Designing an antibody against the exonuclease VapC9

An arginine, with its long side chain and positively charged tip, stands out on a short loop between two helices of VapC9, an exonuclease from Thermoproteaceae. This loop and the neighboring helical surface form the site for an antibody Fv. All structures and binding changes described here come from computation, and none has been checked by experiment.

Target sequence: MPVEYLVDASALYALAAHYDKWIKHREKLAILHLTIYEAGNALWKEARLGRVDWAAASRHLKKVLSSFKVLEDPPLDEVLRVAVERGLTFYDASYAYVAESSGLVLVTQDRELLAKTKGAIDVETLLVRLAAQ

Starting design: VH: EVQLQQSGPELVKPGASVKISCKTSGYTFTDYTIYWVKQSLGKSLEWIGGNYIGSGGTTYKQFFKGKATLTVDKSSSTAYMELRSLTSEDSAVYYCARTNPFAYGALYFWGQGTSVTVSS VL: DIVMTQSQKFMSTSVGDRVSVTCKSSQNEDGIVAWYQQKPGQSPKALIYSTSNRASGVPDHFTGSGSGTDFTLTISNVQSADLAEYFCQQLYNYRLTFGGGTKLEIK

Co-folded model of the target and the binder:
């Protein structure tokens, strides 16, 4: 089945809570290599503050991340163009570029990225669409 | 669906011990932390401790060290809390609850509660 | 340990009103707060996680907000079914702490 959705780190965190609702649709979902580092760093930050059991969370995160297809990294110069032109960080622009250039729907919980990426949706909308299929 | 099913009500005498079970289903038991919470009549929720089941560790609120012992049986996906040397101050509803790793300690799934009544 | 303070123990309101339940954390770093609803005779139910995100299935008339040490659960267009006690909660340094609760009465 072809990939339909690109998931950023914020959406990945929300999806981790709803594993049973999307796991059978995993072939439709993709991430970037960047997503792995963003998720790992977010977990590290929360572990520093004692807000998560990092051992249990890392096992769960590994299971969640291994469920997604990982897309090729986008070209630096194209991502920079998107970042500069739209006022996005380089990280957010990577998601916007890959989604738009590959005809994928970006899934994000970030309000700015939702507004600045054509056709982007949040996790709640994704889960509704997957349930209808 | 995630479910946490607790053992039934306990009526016990002062000085006794009680062991409350929390049987889980609908998820991989070792991937999540189980927290235990006390609620005395008319009072707030009070955290007792947590089982970090994957790592095998436990944490306790200082007040409950020596009062509560948290254990698990991985083969039955069941968490336990034993309360010892019971007094009337231990009379409460006790909950088990599971967090979501990315909800930063929010307790998404709760057991139905186990009422413990300590009376002479 | 962090102390979570809900200064209003009881609040009385009417159907259709807008109500704000407040919570203050003793920790001066930016906090992340969960909110719970507990109806009489029931287990607590998560409403809000990460300060402002609604839990699955929670009606949109519940909103969470706040930053730093001051947090608010807002209930817009209060319904009779919103009769409950509301608790804030934070996880920090591997310890959970709950606010003292706010009982909402509907008149």
């Amino acid at each position: 089945m072809p990939v339909e959705y690109l998931v950023d780190a914020s959406a990945l965190y929300a999806l981790a809570a709803h594993y049973d609702k999307w796991i059978k649709h995993r072939e439709k979902l993709a991430i970037l290599h960047l997503t792995i580092y963003e998720a790992g760093n977010a977990l590290w930050k929360e572990a520093r503050l004692g807000r998560v059991d990092w051992a249990a969370a890392s096992r769960h995160l590994k299971k969640v991340l291994s469920s997604f297809k990982v897309l090729e990294d986008p070209p630096l110069d194209e991502v920079l163009r998107v970042a500069v032109e739209r006022g996005l960080t380089f990280y957010d622009a990577s998601y916007a570029y890959v989604a738009e250039s590959s005809g994928l729907v970006l899934v994000t919980q970030d309000r700015e990225l939702l507004a600045k990426t054509k056709g982007a949706i949040d996790v709640e909308t994704l889960l509704v669409r997957l349930a209808a299929q | 669906e995630v479910q946490l099913q607790q053992s039934g009500p306990e009526l016990v005498k002062p000085g006794a011990s009680v062991k409350i079970s929390c049987k889980t289903s609908g998820y991989t038991f070792t991937d999540y932390t189980i927290y235990w919470v006390k609620q005395s009549l008319g009072k707030s929720l009070e955290w007792i401790g947590g089982n970090y089941i994957g790592s095998g560790g436990t944490t306790y609120k200082q007040f409950f060290k020596g009062k509560a012992t948290l254990t698990v049986d991985k083969s039955s996906s069941t968490a336990y809390m034993e309360l010892r040397s019971l007094t009337s101050e231990d009379s409460a509803v006790y909950y088990c609850a599971r967090t979501n790793p990315f909800a930063y300690g929010a307790l998404y799934f709760w057991g139905q509660g186990t009422s413990v009544t300590v009376s002479s | 340990d962090i102390v979570m303070t809900q200064s209003q123990k009881f609040m009385s309101t009417s159907v259709g009103d807008r109500v704000s339940v407040t919570c203050k954390s003793s920790q001066n770093e930016d906090g992340i707060v969960a909110w719970y609803q507990q109806k009489p005779g029931q287990s607590p139910k998560a409403l809000i996680y990460s300060t402002s995100n609604r839990a699955s299935g929670v009606p949109d008339h519940f909103t969470g907000s706040g930053s730093g040490t001051d947090f608010t659960l807002t209930i817009s267009n209060v319904q009779s079914a919103d009769l409950a006690e509301y608790f804030c909660q934070q996880l920090y340094n591997y310890r959970l702490t709950f606010g003292g609760g706010t009982k909402l009465e509907i008149k």

The prefixes H: and L: mark the antibody's heavy and light chains, and residues without a prefix belong to the target. Numbering runs sequentially along each chain. The arginine is Arg51, in the loop from Gly50 to Asp53. At the start, the light chain meets Leu49, Gly50 and Arg51, while the heavy chain covers Asp53 and helical residues including Glu46, Arg59 and His60. Each variant is made from the best design so far, the incumbent, and compared with it.

The first variant is L:Asp30→Gly/L:Tyr92→Ile. The aspartate, in CDR-L1, has a backbone hydrogen bond with Arg51, and the tyrosine, in CDR-L3, rests against Leu49. The predicted effect is neutral, so the starting design stays. Glycine only grazes Arg51, while isoleucine keeps the Leu49 contact. Another hydrophobic side chain can apparently serve there, although the two substitutions could be masking each other.

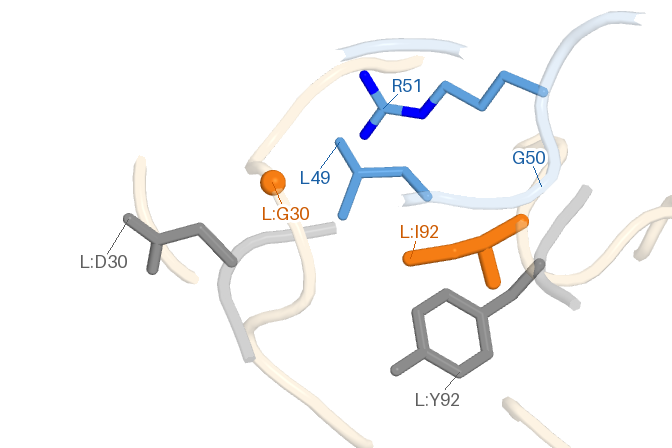
L:Asp30→Gly/L:Tyr92→Ile beside Leu49, Gly50 and Arg51, with old side chains in gray, new ones in orange and target residues in blue. Each close-up shows one of several predicted models, with close polar atoms joined by dashes; the description keeps to bonds found in a majority of the models.

L:Leu91→Arg replaces a CDR-L3 leucine that lies against Arg51. This is expected to hurt binding, and it is dropped. The modelled pose is too uncertain to assign new contacts. Plausibly, a positive charge is a poor substitute for a nonpolar surface so close to the target's own arginine.

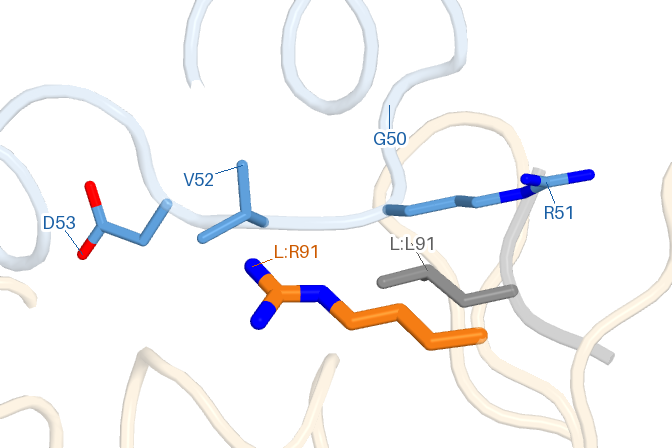
L:Leu91→Arg with the target loop from Gly50 to Asp53.

In CDR-H1, H:Thr30→Gly removes a side chain that only brushes Arg59. The substitution is predicted to be harmless but brings no advantage, and the incumbent stands. Glycine has no lasting contact with the target, though H:Gly54 picks up a backbone hydrogen bond with Arg59. The threonine side chain probably contributes little.

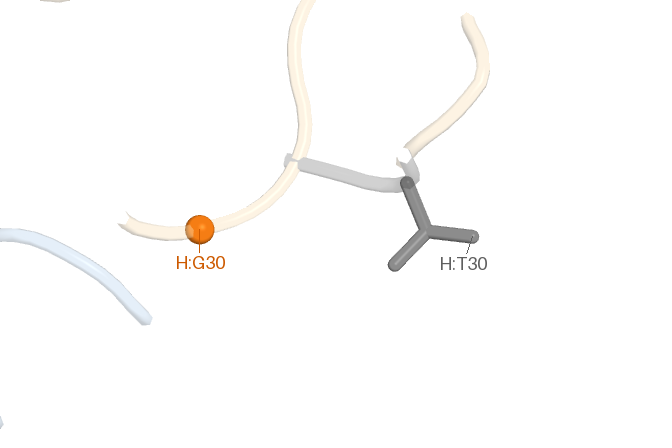
H:Thr30→Gly, with the old binder laid onto the new pose and no target residue near enough to draw.

H:Ser55→Tyr enlarges a CDR-H2 residue that makes only glancing contact with Asp53 and Ala55. The predicted effect is negligible, and serine stays. The ring settles against Trp54 and Ala55, H:Thr33 gains a hydrogen bond to Asp53, and CDR-H3 adds packing on Ala56 and Ala57. These contacts do not explain the flat result, a reminder that touching more of the target need not improve a design.

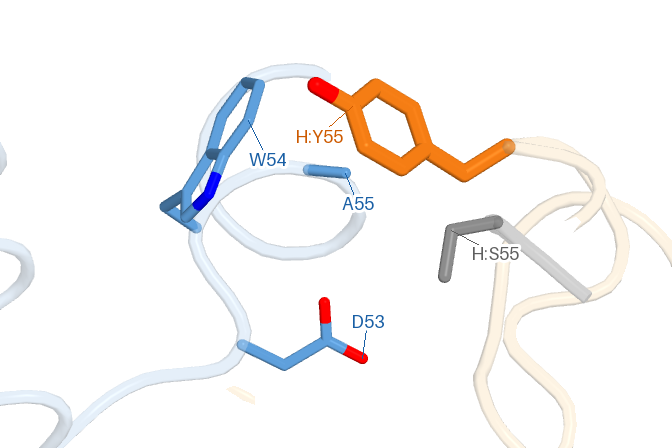
H:Ser55→Tyr next to Asp53, Trp54 and Ala55.

H:Tyr104→Arg changes a CDR-H3 residue whose ring leans on Glu46. The substitution is expected to help, and this variant becomes the incumbent. Arginine keeps the packing and adds a salt bridge to Glu46, while H:Pro101 loses its contact with His60. The likely gain is charge pairing: the long side chain still covers the glutamate and now also complements its carboxylate.

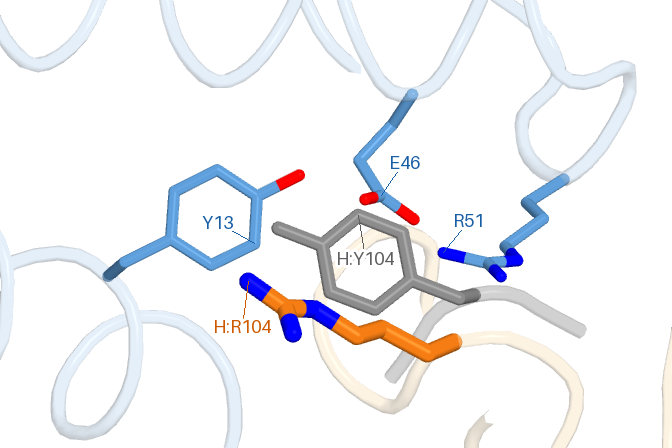
H:Tyr104→Arg among Tyr13, Glu46 and Arg51.

In the same CDR, H:Pro101→Phe replaces a proline that now sits against Ala57 alone. The predicted effect is positive, and the phenylalanine is carried forward alongside H:Arg104. Its ring reaches both Ala57 and His60. Elsewhere, H:Tyr35 and H:Tyr52 gain hydrogen bonds to the Gly50 backbone, with H:Tyr52 also packing there, while H:Asn100 leaves Ala17 and H:Phe102 leaves Tyr13 and His60. A large nonpolar ring probably fills the space beside the helix better than proline, and the new hold on the target loop may contribute too.

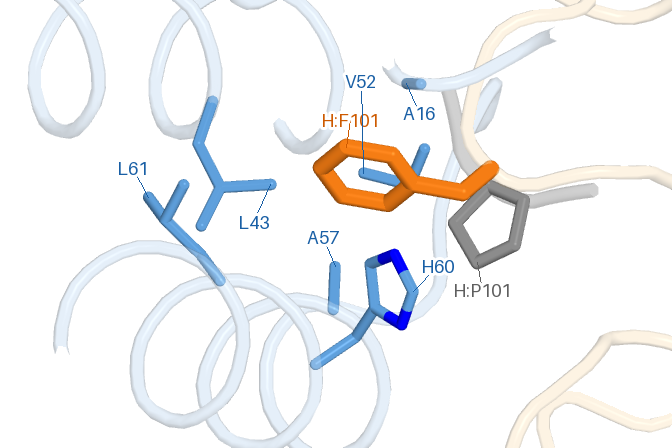
H:Pro101→Phe surrounded by Ala16, Leu43, Val52, Ala57, His60 and Leu61.

L:Tyr92→Arg returns to the tyrosine resting on Leu49. It is predicted to be harmful, so the tyrosine remains. Arginine still reaches Leu49 but brings its charge close to Arg51. H:Tyr35 also loses its bond to Gly50, and L:Tyr94 its packing on Leu49. Repulsion is a reasonable explanation, since uncharged isoleucine was tolerated here as part of a pair.

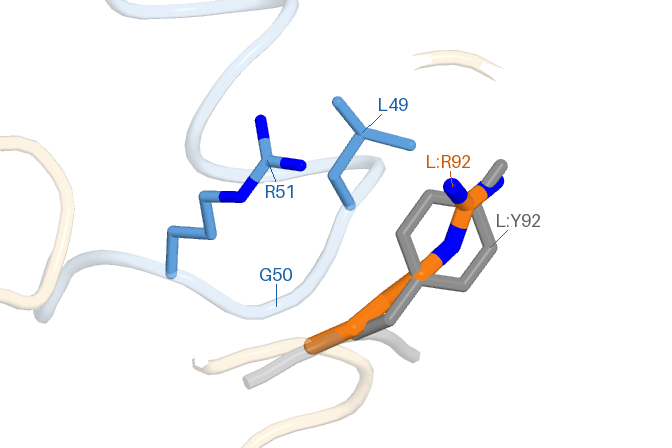
L:Tyr92→Arg near Leu49, Gly50 and Arg51.

L:Gly31→Ile/L:Tyr94→Phe alters both CDR-L1 and CDR-L3. The glycine has no regular partner. The tyrosine packs against Leu49 and Gly50, hydrogen bonds to the Ala47 backbone and forms a backbone-to-backbone bond with Leu49. Together the substitutions are expected to help, and both enter the incumbent.

Isoleucine just grazes Arg51, and phenylalanine keeps the tyrosine's contacts except the bond to Ala47. L:Asp30 trades a salt bridge with Arg51 for a backbone hydrogen bond, and H:Ser55 loses a hydrogen bond to Asp53. The contacts offer no clear reason for the gain, and neither substitution can be credited alone.

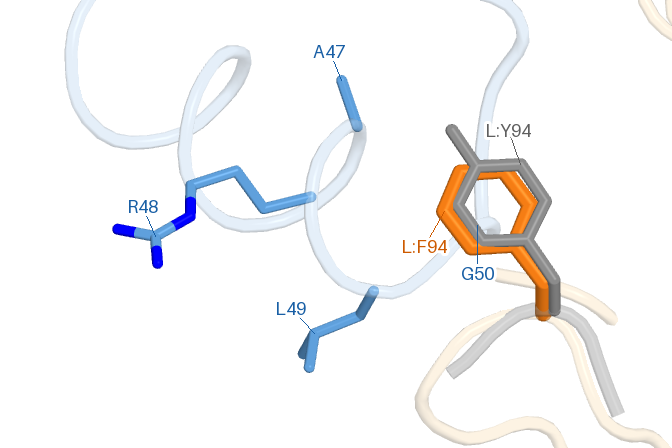
L:Tyr94→Phe beside Ala47, Arg48, Leu49 and Gly50.

H:Tyr32→Ser shrinks a CDR-H1 residue that touched His60 firmly at the start but now only skims it and Ala56. The predicted effect is strongly negative, and the variant is set aside. Serine retains a faint contact with Ala56, and the pose shifts. Some contacts appear, including H:Tyr27 on His60, but H:Tyr52 loses its hold on Gly50 and Val52. The ring at H:32 may therefore support the arrangement of the binding loops more than it binds directly.

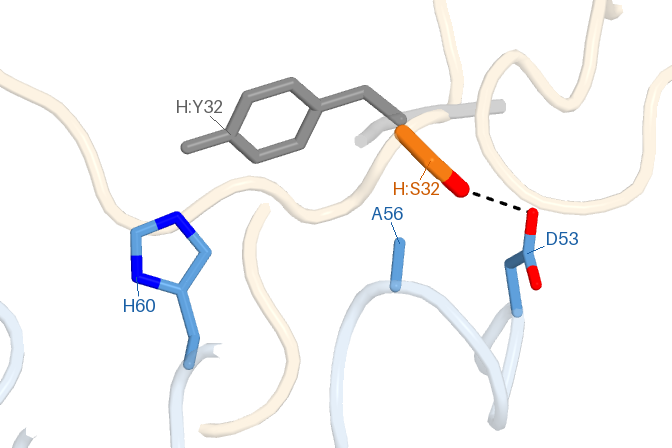
H:Tyr32→Ser with Asp53, Ala56 and His60.

In L:Ile32→Arg/L:Tyr92→Phe, the outgoing residues lie against Arg51 and Leu49, respectively. The pair is predicted to make little difference and is not adopted. Both packing contacts survive. The new arginine sits near the positive charge of Arg51, while H:Arg104 no longer does, so one repulsion may simply replace another. Phenylalanine fits the idea that Leu49 needs only an uncharged, hydrophobic partner at L:92.

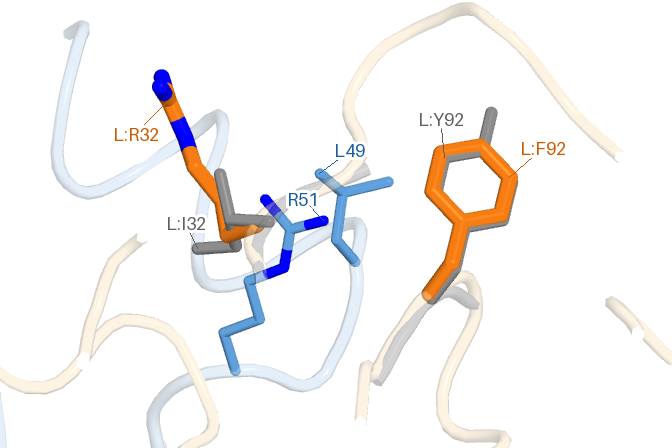
L:Ile32→Arg/L:Tyr92→Phe alongside Leu49 and Arg51.

H:Tyr32→Gly removes the entire side chain that skims Ala56 and His60. This is expected to hurt, and the incumbent is unchanged. Glycine lies at the edge of contact with Asp53 and Ala56. Despite some new light-chain contacts, H:Tyr52 again lets go of Gly50 and Val52. Two small replacements thus share the same loss, supporting an indirect role for the ring, though it is unclear why serine fares worse.

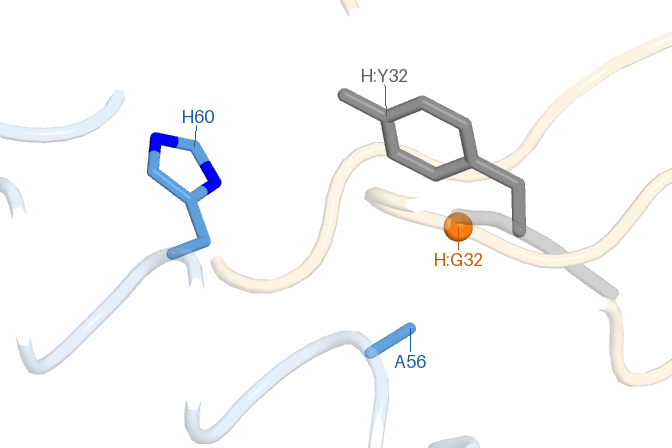
H:Tyr32→Gly near Ala56 and His60.

H:Tyr52→His changes the CDR-H2 tyrosine itself, which hydrogen bonds to the Gly50 backbone and lies across Gly50, Val52 and Asp53. The substitution is predicted to be very harmful and is discarded. Histidine keeps only the packing on Asp53. Nearby, H:Ile53 loses its backbone bond with Asp53 and H:Ser55 leaves Trp54, and new contacts elsewhere do not compensate. The shorter ring probably cannot both cover the loop and reach its backbone as tyrosine does.

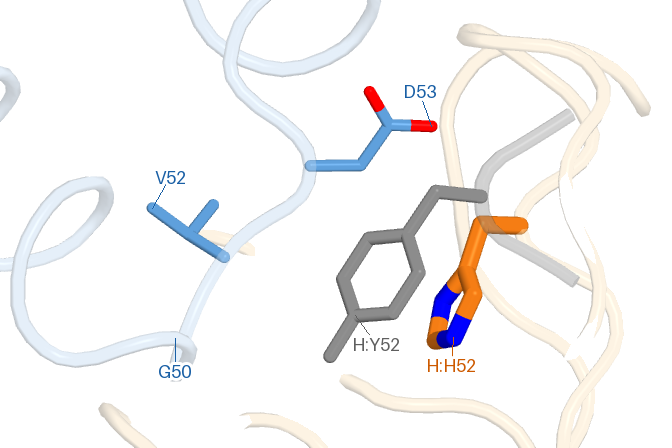
H:Tyr52→His against Gly50, Val52 and Asp53.

H:Gly105→Asp adds a side chain where CDR-H3 makes a backbone-to-backbone hydrogen bond with Arg51. It is expected to hurt considerably, so glycine stays. Aspartate finds no stable contact, not even a salt bridge with the arginine, and L:Phe94 loses its packing on Leu49. The close backbone approach probably depends on glycine's small size or flexibility, and an opposite charge is of little use if it cannot reach its partner.

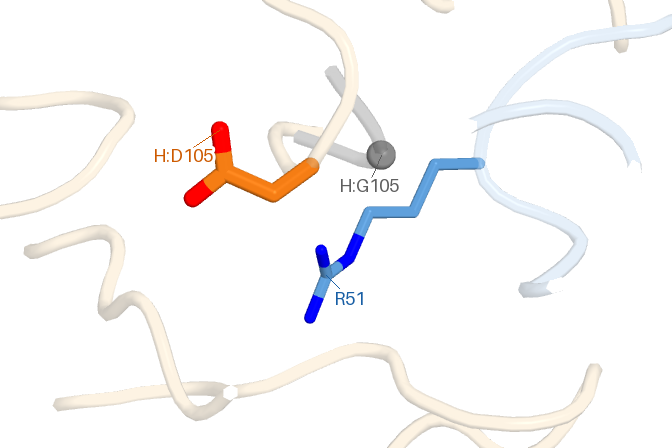
H:Gly105→Asp with Arg51.

H:Ser55→Phe revisits a serine that by now has a backbone hydrogen bond with Asp53 and touches Trp54. The predicted effect is negative, and serine is retained. Phenylalanine packs on Asp53, but both original contacts disappear, as do the backbone bonds of H:Ile53 with Asp53 and H:Thr30 with Arg59. H:Tyr52 also leaves Val52. Tyrosine was tolerated here in the starting design, so bulk may become a problem only once CDR-H2 sits closely against the loop. The missing hydroxyl could also matter.

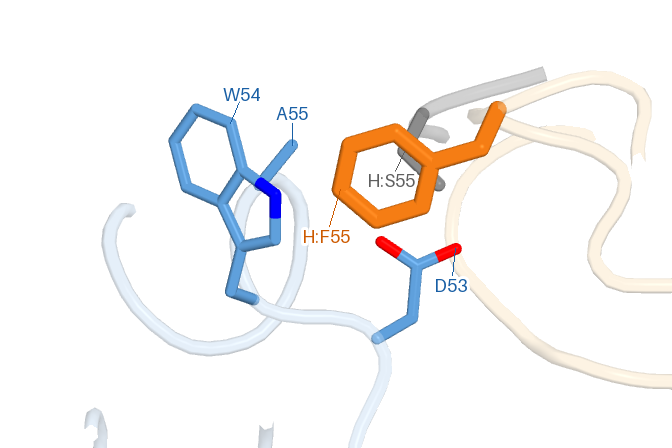
H:Ser55→Phe beside Asp53, Trp54 and Ala55.

H:Tyr52→Gln/H:Phe101→Tyr changes the ring spanning Gly50, Val52 and Asp53 together with the ring now nestled among Ala16, Ala57, His60 and Leu61. The predicted effect is strongly negative, and neither substitution is kept. The pose shifts, glutamine makes no dependable contact, and CDR-H2 loses backbone bonds with Asp53. The new tyrosine keeps Ala57 and His60 but exchanges Ala16 and Leu61 for Val52 and Ala56. Given the histidine result, losing H:Tyr52 could account for much of the damage, but the added hydroxyl at H:101 is not tested separately.

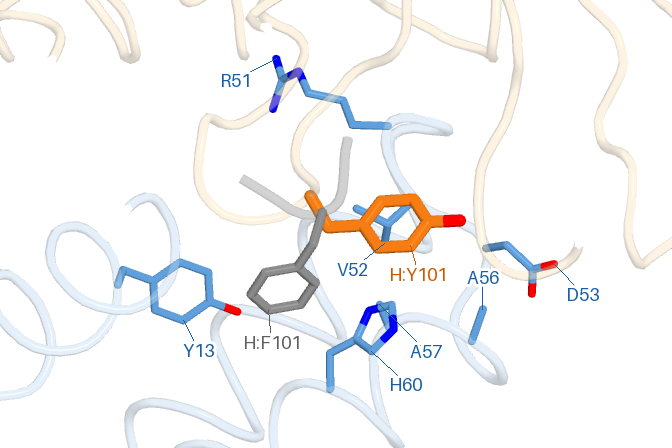
H:Phe101→Tyr amid Tyr13, Arg51, Val52, Asp53, Ala56, Ala57 and His60.

The best design overall carries H:Pro101→Phe/H:Tyr104→Arg/L:Gly31→Ile/L:Tyr94→Phe. It is predicted to bind far better than the starting design, with moderate confidence in the modelled interface.

Final design: VH: EVQLQQSGPELVKPGASVKISCKTSGYTFTDYTIYWVKQSLGKSLEWIGGNYIGSGGTTYKQFFKGKATLTVDKSSSTAYMELRSLTSEDSAVYYCARTNFFARGALYFWGQGTSVTVSS VL: DIVMTQSQKFMSTSVGDRVSVTCKSSQNEDIIVAWYQQKPGQSPKALIYSTSNRASGVPDHFTGSGSGTDFTLTISNVQSADLAEYFCQQLYNFRLTFGGGTKLEIK

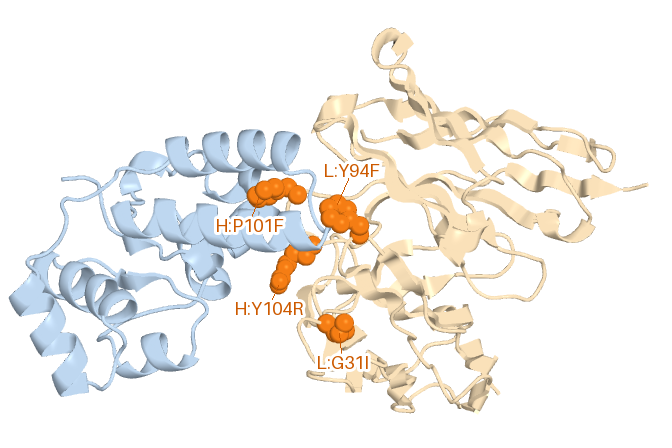
The final complex, with the target in pale blue, the binder in pale orange and side chains that differ from the start as orange spheres.

For this target, the predictions favor a binder that holds the backbone from Leu49 to Asp53 and matches the side chains on either side. Tyrosine at H:52 covers the loop and, with H:Tyr35, bonds to Gly50. Glycine at H:105 allows backbone pairing with Arg51, and serine at H:55 suits the close approach to Asp53. Arginine at H:104 complements Glu46, while phenylalanine at H:101 fills the largely nonpolar patch around Ala57 and Leu61. H:Asp31 pairs with Arg59, though it is never varied. In the light chain, hydrophobic residues at L:91, L:92 and L:94 suit Leu49 to Arg51, and L:Ile31 and L:Phe94 are supported only as a pair.

The predictions argue against arginine at L:91 or L:92, aspartate at H:105, phenylalanine at H:55 in the final setting, and smaller replacements for H:Tyr52 or H:Tyr32, however little the latter appears to touch the target.